# Reading a nanobody interface with a sulfur relay protein

The target is a TusE/DsrC/DsvC family sulfur relay protein from a gammaproteobacterium.

Target sequence: MTNIEQNTSYSPTGNNDSSDRAREVENWNIEQLMHNADQHGVDISDHHLDVIHFLRDYYVENGWPKKTHELTRLLDKKFKHIGGKRYLHQLFPQGPLTQGAQLAGLPALYNVVDRSFGTAH

Starting nanobody: DVQLVESGGGVVQPGGSLRLSCVASGYTLYISSTGWYRQAPGKEREKVAHINIVDEIDYADSAKGRFTISRDESKNTVYLQMNSLRPEDTAAYYCRAYVKSRRKEYWGQGTLVTVSS

The two are predicted to dock like this:
């Protein structure tokens, strides 16, 4: 299915094509990430960086999906080799979409259910 | 300091096979758009195969049915399996990674593939 803005995606800031979204988020960098993560008690690992970079490119290319579970499933599949969604919730205790987007300098997703019911504390 | 290093090129007879590898350092390949391009002498560089960030694969018409792009996440490596090679496949083959959120692309130095009798 071609995702040519056929009501399958959105941008919370109204940036409806990839070029606009790229400009929207271009001022993010690793120094800002490390500062932000430190303030939130997150010790950034290479796996955190992988997820953050993936979310940044995904948003720029696609916007956010209106069906948020599609992105949750994609993350689980994409990162299956390191433990999938269970491990992603260990990396991002407040949720890989909620906390991941915030650390990635991306606009928040609407109506996210971002908790893992299988994660032990 | 991202580096992409291709390998696996060589000289092969028509109908033969080669497997190209692209290993990255300083960057994780499977979280961005990655692909193979080629450039024959006197011609423009052209896409051969591509995996986007949602794992959708696209092949150039000249590669369909003969070439397969794949990756091994644990080795940070992207492959191009080339079967049923033809003289017109002779080219320098390049690995490319593109980080769309930064409009930044990375290229390897290339590996030569020669298909001749």
């Amino acid at each position: 299915m071609t995702n040519i803005e056929q009501n399958t995606s959105y941008s919370p800031t109204g940036n409806n094509d990839s070029s606009d979204r790229a400009r929207e988020v271009e001022n993010w960098n690793i120094e800002q990430l490390m500062h932000n993560a430190d303030q939130h008690g997150v010790d950034i690992s290479d796996h955190h960086l992988d997820v953050i970079h993936f979310l940044r490119d995904y948003y720029v290319e696609n916007g956010w999906p209106k069906k948020t579970h599609e992105l949750t499933r994609l993350l689980d599949k994409k990162f299956k080799h390191i433990g999938g969604k269970r491990y992603l919730h260990q990396l991002f205790p407040q949720g890989p979409l909620t906390q991941g987007a915030q650390l990635a300098g991306l606009p928040a997703l609407y109506n996210v259910v971002d908790r893992s019911f299988g994660t032990a504390h | 300091d991202v580096q992409l290093v291709e390998s696996g090129g060589g000289v092969v007879q028509p109908g033969g096979s080669l497997r190209l590898s692209c290993v990255a350092s300083g960057y994780t390949l499977y979280i961005s758009s990655t692909g193979w391009y080629r450039q024959a002498p006197g011609k423009e560089r052209e896409k051969v195969a591509h995996i986007n960030i949602v794992d959708e694969i696209d092949y150039a018409d000249s590669a369909k049915g003969r070439f397969t792009i794949s990756r091994d996440e644990s080795k940070n490596t992207v492959y191009l399996q080339m079967n049923s090679l033809r003289p017109e496949d002779t080219a320098a083959y390049y690995c490319r990674a593109y980080v769309k959120s930064r409009r930044k692309e990375y290229w390897g130095q290339g590996t030569l593939v020669t298909v001749s009798s």

The site is mostly helical. It combines the target's acidic D50, D57 and E61 with aromatic F54, Y58 and F79 and basic K78. The nanobody starts with CDR1 against F54 and F79, CDR2 against F54, Y58 and K78, and CDR3 along R56, D57 and E61. Numbering is sequential along each chain, without an antibody scheme.

All structures and outcomes here are computed, and none has been measured. Each mutant is built on the current lead, the best design so far, and every mutation is in the nanobody.

## I53→V and K100→L

Which is predicted to bind more strongly, this mutant or the starting design? The starting design, by far. In its CDR2, I53 lies against the target's F54, D57 and Y58, while K100 in CDR3 touches E61. The mutant has no reliable pose, and the two mutations cannot be judged separately.

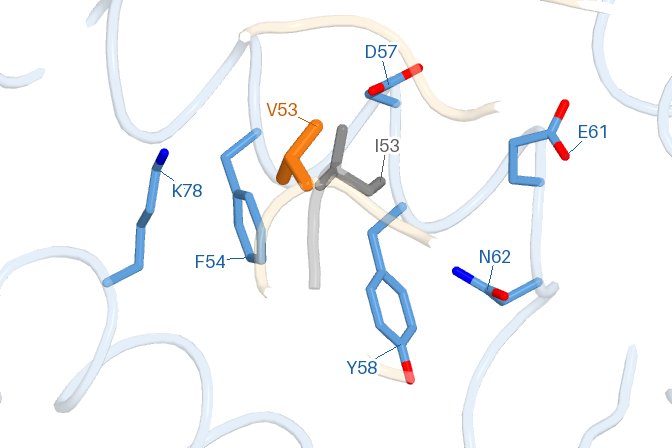
I53→V near target F54, Y58 and K78, with the old side chain gray, the new one orange and target residues blue. Each close-up shows one of several predicted models, with close polar atoms joined by dashes; the text follows the consensus of the predictions, so the two can differ.

## N52→S and I53→V

What does this CDR2 pair do to predicted engagement? It probably weakens it greatly, and no convincing pose emerges. N52 has no consistent target contact to lose. Suspicion falls on the shorter valine, shared with the previous mutant, although it is never tested alone.

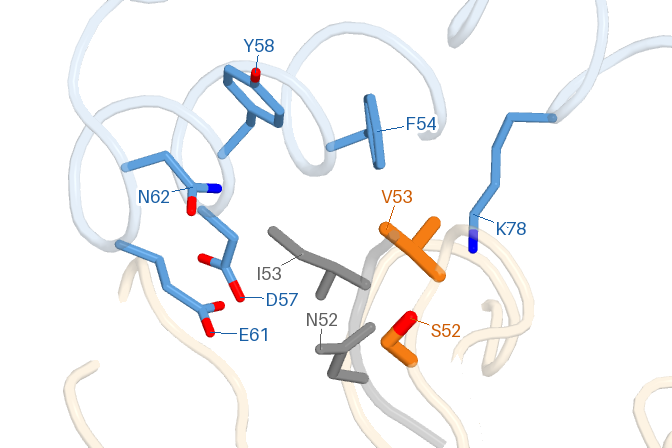
I53→V and N52→S overlaid on the earlier pose, near target F54, D57 and Y58.

## K100→S

Is this mutant expected to be worse at binding than the current lead? No, it is predicted to be better. Lysine rests against the target's E61 without forming a salt bridge. Serine hydrogen-bonds to E61 and the backbone of D57 and touches V60, while the nanobody's Y30 gains packing against K78. A short polar group seems to suit this spot better than a long cation. The mutant becomes the lead.

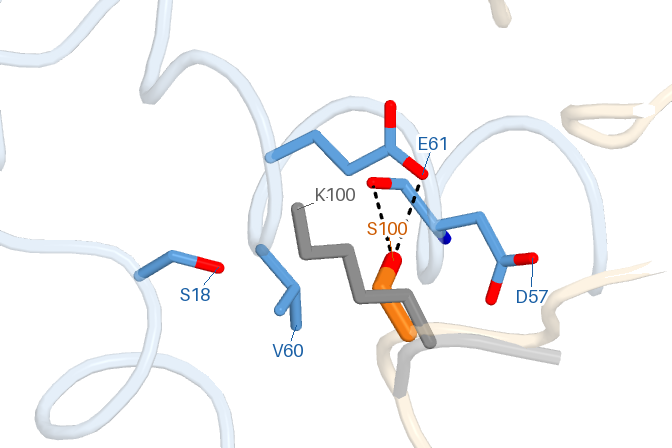
K100→S beside target D57, V60 and E61.

## T28→K and I31→M

Which has the stronger predicted binding, this CDR1 mutant or the current lead? The lead comes out ahead. T28 hydrogen-bonds to the target's D50, which lysine only grazes despite its opposite charge. I31 contacts D50, F54 and F79, and methionine trades F79 for H53. The nanobody's Y30 also loses its hydrogen bond to H81. Either mutation could be responsible.

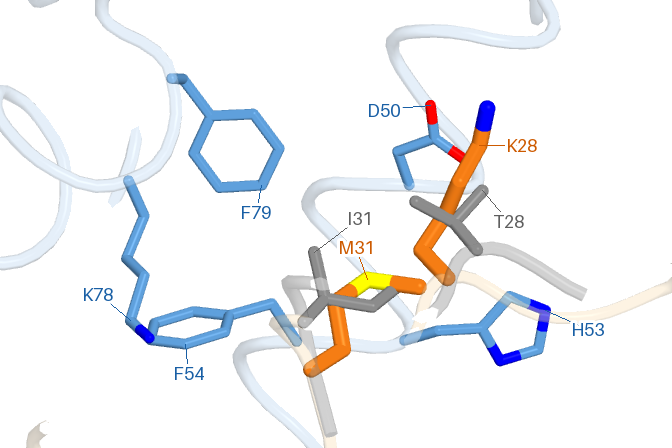
T28→K and I31→M near target D50, H53, F54 and F79.

## S101→R and R103→T

How does engagement respond to this CDR3 pair? It is expected to fall sharply. S101 hydrogen-bonds to the target's D57, and R103 forms a salt bridge with E26. In the mutant, T103 has no lasting contact, and R101 pairs with D46 and D50 in a shifted pose. CDR1 loses the T28 bond to D50 and the I31 contact with F54. The new salt bridges apparently cannot repay these losses.

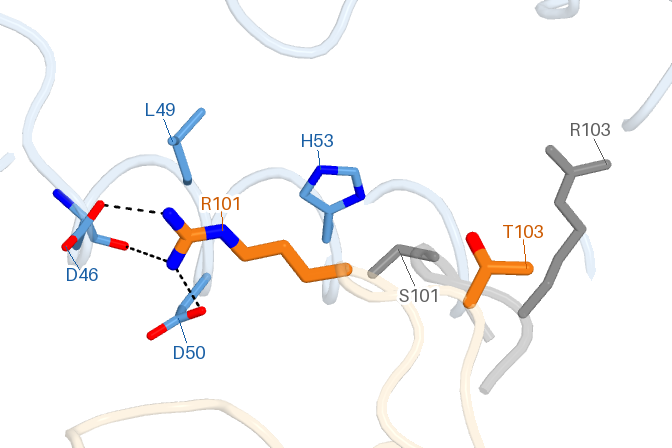
S101→R and R103→T near target D46, D50 and H53, with the old binder overlaid on the new pose.

## S101→D and R102→Y

Is this mutant modelled as a poorer binder than the current lead? Yes, it is predicted to be far poorer, with no dependable pose. R102 only brushes the target's H53, whereas S101 bonds to D57. Aspartate there would put two negative charges together, a plausible cause, though the tyrosine may contribute.

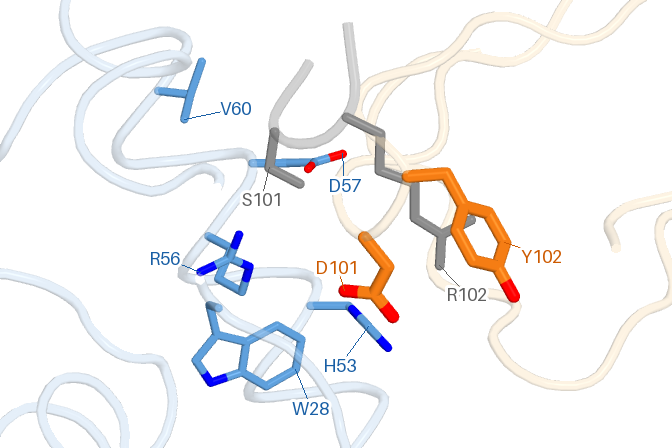
S101→D and R102→Y overlaid on the earlier pose, near target H53, R56 and D57.

## S101→N

Which is expected to hold the target more strongly, asparagine or the lead's serine? Serine is predicted to win by a wide margin. It nestles against the target's R56 and D57, while the mutant cannot be placed reliably. Asparagine is neutral and can also hydrogen-bond, so size or geometry probably matters here.

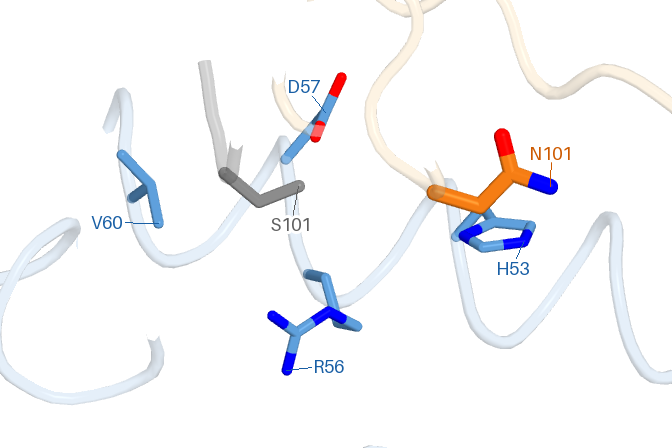
S101→N overlaid on the earlier pose, near target R56, D57 and V60.

## I53→G

What follows for predicted engagement when this side chain is removed? Probably a large loss. Glycine keeps the backbone hydrogen bond to the target's K78, but the packing against F54, D57, Y58 and E61 disappears and the pose changes. The isoleucine side chain seems to help seat the nanobody.

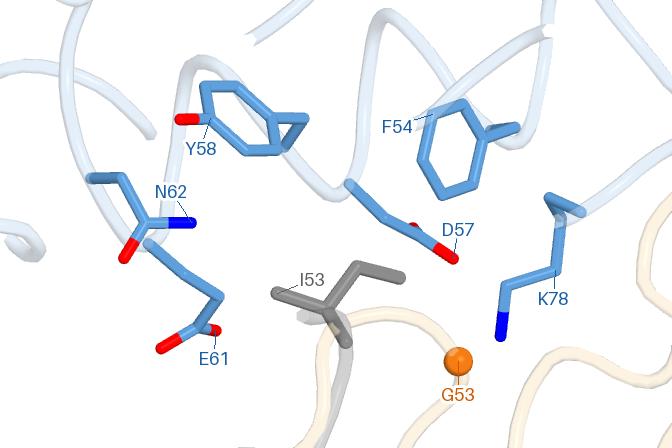
I53→G near target F54, D57, Y58 and K78.

## Y98→N

Is this CDR3 mutant expected to bind worse than the current lead? No, the prediction is about the same. Tyrosine and asparagine both only skim the target's D57 and E61, so the ring appears to add little. The lead keeps Y98.

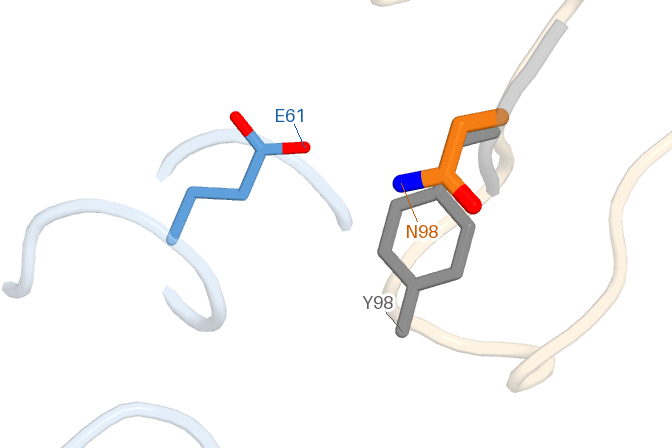
Y98→N beside target E61.

## I53→P

Which is predicted to bind more strongly, this mutant or the current lead? The lead, by far, and the mutant finds no credible pose. Proline lacks isoleucine's reach toward the target's F54 and Y58. It also constrains the backbone, which here hydrogen-bonds to K78.

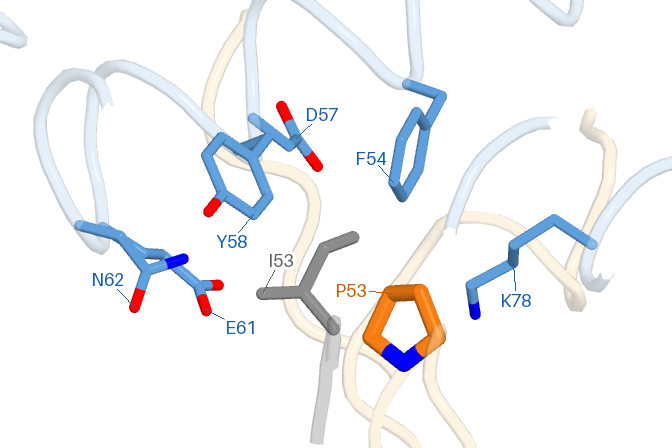
I53→P overlaid on the earlier pose, near target F54, Y58 and K78.

## I31→V

What does trimming this CDR1 side chain do to computed engagement? It probably strengthens it. Valine retains contact with the target's D50, F54 and F79. The nanobody's Y27 gains contact with H53, while S101 loses its packing against D57 but keeps its hydrogen bonds. The smaller branch may let CDR1 settle better, though the contacts do not prove it. This mutant becomes the lead.

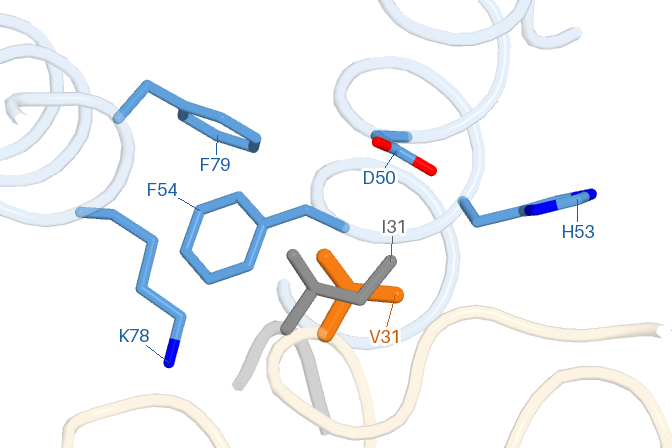
I31→V near target D50, F54 and F79.

## T28→S and Y30→W

Is this CDR1 mutant worse than the current lead? No, its predicted binding is better. Serine keeps threonine's hydrogen bond to the target's D50 while giving up the packing. Tryptophan preserves tyrosine's contacts with K78, F79 and H81 and its backbone bond to K78, and it reaches D50 too. The hydrogen bond to H81 goes, as does the nanobody's V31 contact with F79. Neither mutation can claim the gain alone, and both enter the lead.

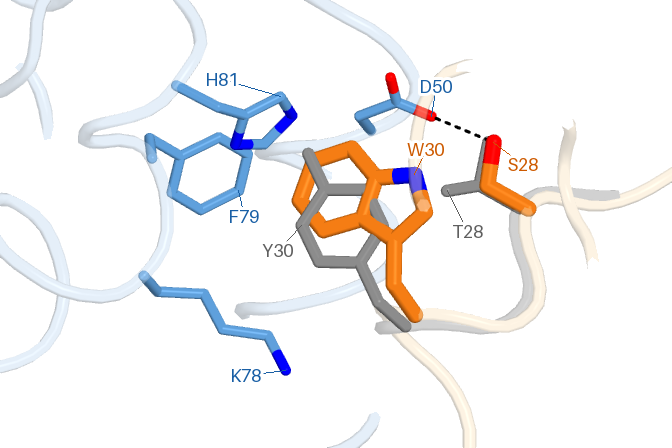
T28→S and Y30→W near target D50, K78, F79 and H81.

## I53→K

Which gives the stronger predicted binding, lysine or the lead's isoleucine? Isoleucine does. Lysine still lies against the target's F54, D57 and Y58, keeps the backbone bond to K78 and adds a salt bridge to E61. Its long stem may explain why it suffers less than glycine or proline, while a charge beside aromatic rings may cost more than the bridge returns.

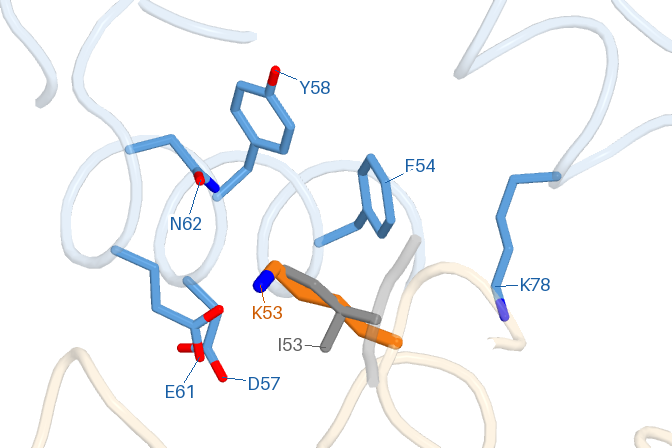
I53→K near target F54, Y58 and E61.

## S28→D

What should this mutation do to engagement? The prediction is a steep drop, with no trustworthy pose. Serine's hydroxyl hydrogen-bonds to the target's D50. Aspartate replaces that donor with a negative charge, which probably repels D50.

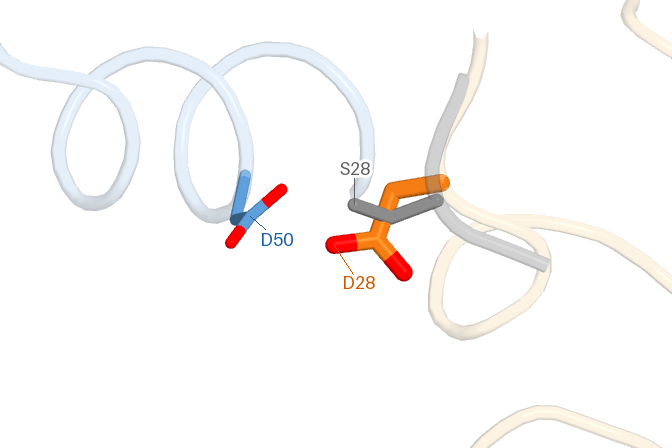
S28→D overlaid on the earlier pose, beside target D50.

## D55→R

Is this CDR2 mutant expected to be weaker than the current lead? Yes, it is predicted to be much weaker, and its position on the target is unresolved. D55 forms a salt bridge with the target's K78. Arginine removes that partner and likely adds repulsion, especially with the nanobody's framework R71 already near K78.

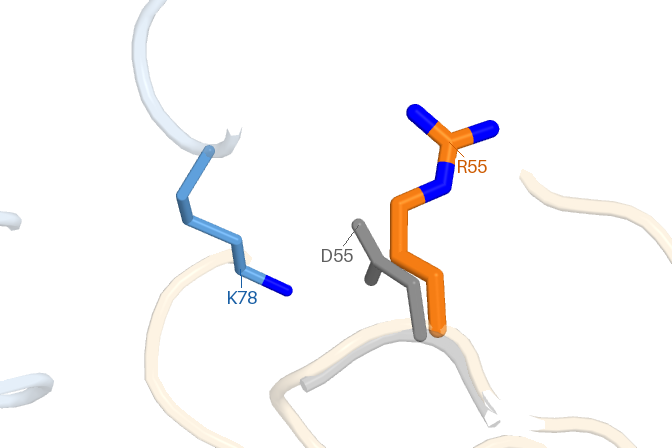
D55→R overlaid on the earlier pose, beside target K78.

## W30→N and V31→Q

Which is expected to bind more strongly, this CDR1 mutant or the current lead? The lead is far ahead in the prediction, and the mutant has no settled pose. W30 and V31 together cover the target's D50, F54, K78, F79 and H81. Two polar amides probably make a poor substitute on this partly aromatic surface, though their separate effects are unknown.

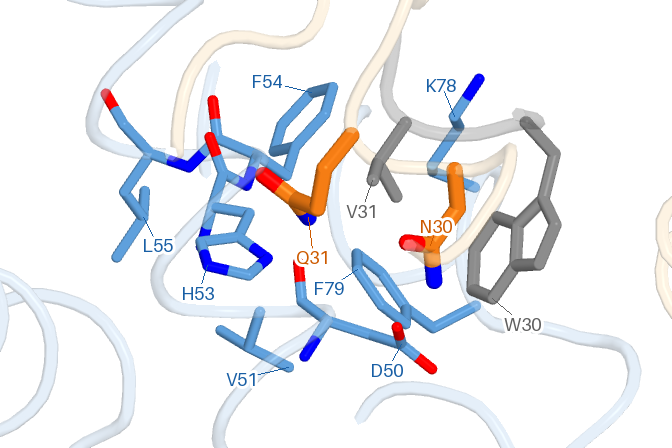
W30→N and V31→Q overlaid on the earlier pose, near target D50, F54 and F79.

## W30→F

How does a smaller ring affect predicted engagement? Probably very little. Phenylalanine loses contact with the target's D50 but keeps K78, F79 and H81, including the backbone bond to K78. Elsewhere, the nanobody's V54 gains contact with F54, I53 loses E61, and framework E73 approaches the like-charged D50. Either ring seems sufficient, and the lead keeps W30.

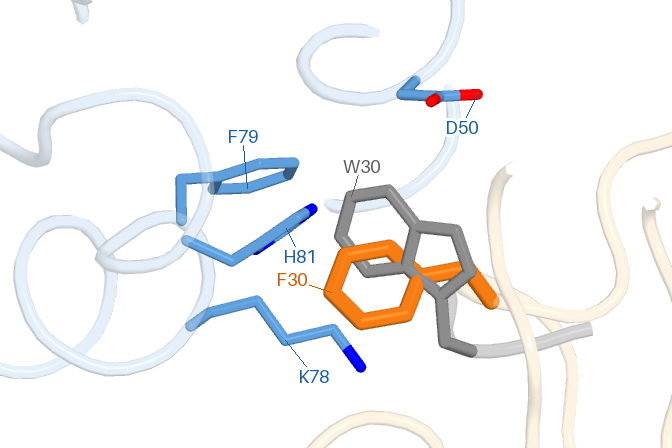
W30→F near target D50, K78, F79 and H81.

## S101→T

Is this mutant expected to be worse at binding than the current lead? Yes, it is predicted to be far worse. Threonine keeps serine's hydrogen bonds to the target's D57 and its contact with R56, and adds packing against D57 and V60. These contacts do not explain the drop. The extra methyl may strain a tight fit, consistent with the other larger residues tried here.

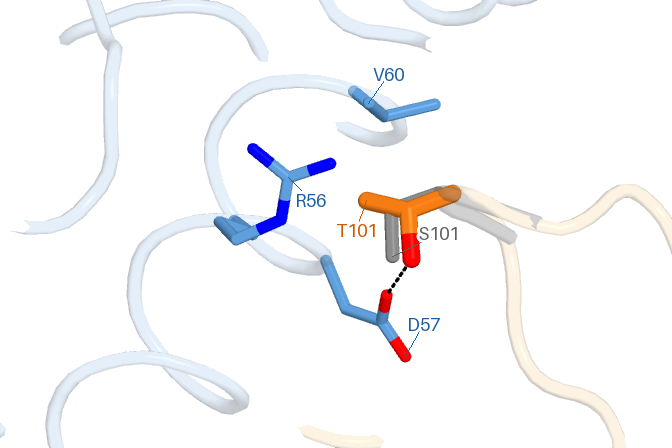
S101→T beside target R56, D57 and V60.

## What this target wants

The best design carries T28→S, Y30→W, I31→V and K100→S. It is predicted to bind far better than the start, with a confidently modelled interface.

Final nanobody: DVQLVESGGGVVQPGGSLRLSCVASGYSLWVSSTGWYRQAPGKEREKVAHINIVDEIDYADSAKGRFTISRDESKNTVYLQMNSLRPEDTAAYYCRAYVSSRRKEYWGQGTLVTVSS

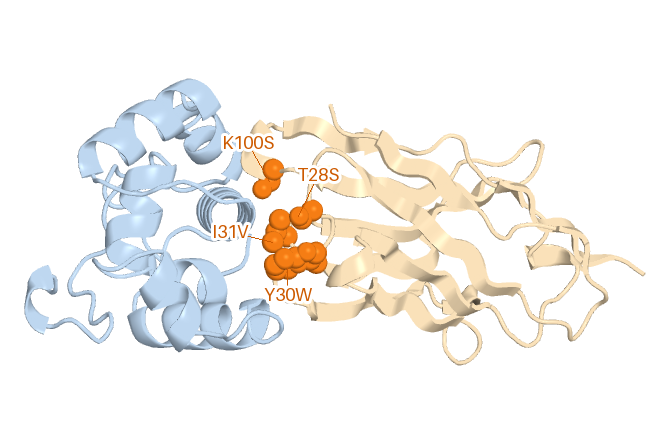
The final complex, with the target pale blue, the nanobody pale orange and side chains that differ from the start as orange spheres.

In CDR1, the predictions favor a small hydroxyl at 28 for the target's D50, an aromatic ring at 30 against K78, F79 and H81, and compact valine at 31 against F54. In CDR2, they favor isoleucine at 53 against F54 and Y58, and aspartate at 55 opposite K78. In CDR3, they favor serines at 100 and 101, hydrogen-bonded to the target's E61 and D57. The nanobody's R103 pairs with E26, but its value is never tested alone, and position 98 appears more forgiving.

The predictions argue against enlarging 101, shortening or charging 53, placing polar amides at both 30 and 31, and setting like charges against the target's D50 or K78. Although the site is rich in acids, mutants that add lysine or arginine all fare worse. Well-fitted hydroxyls and nonpolar packing are the favored way to meet it.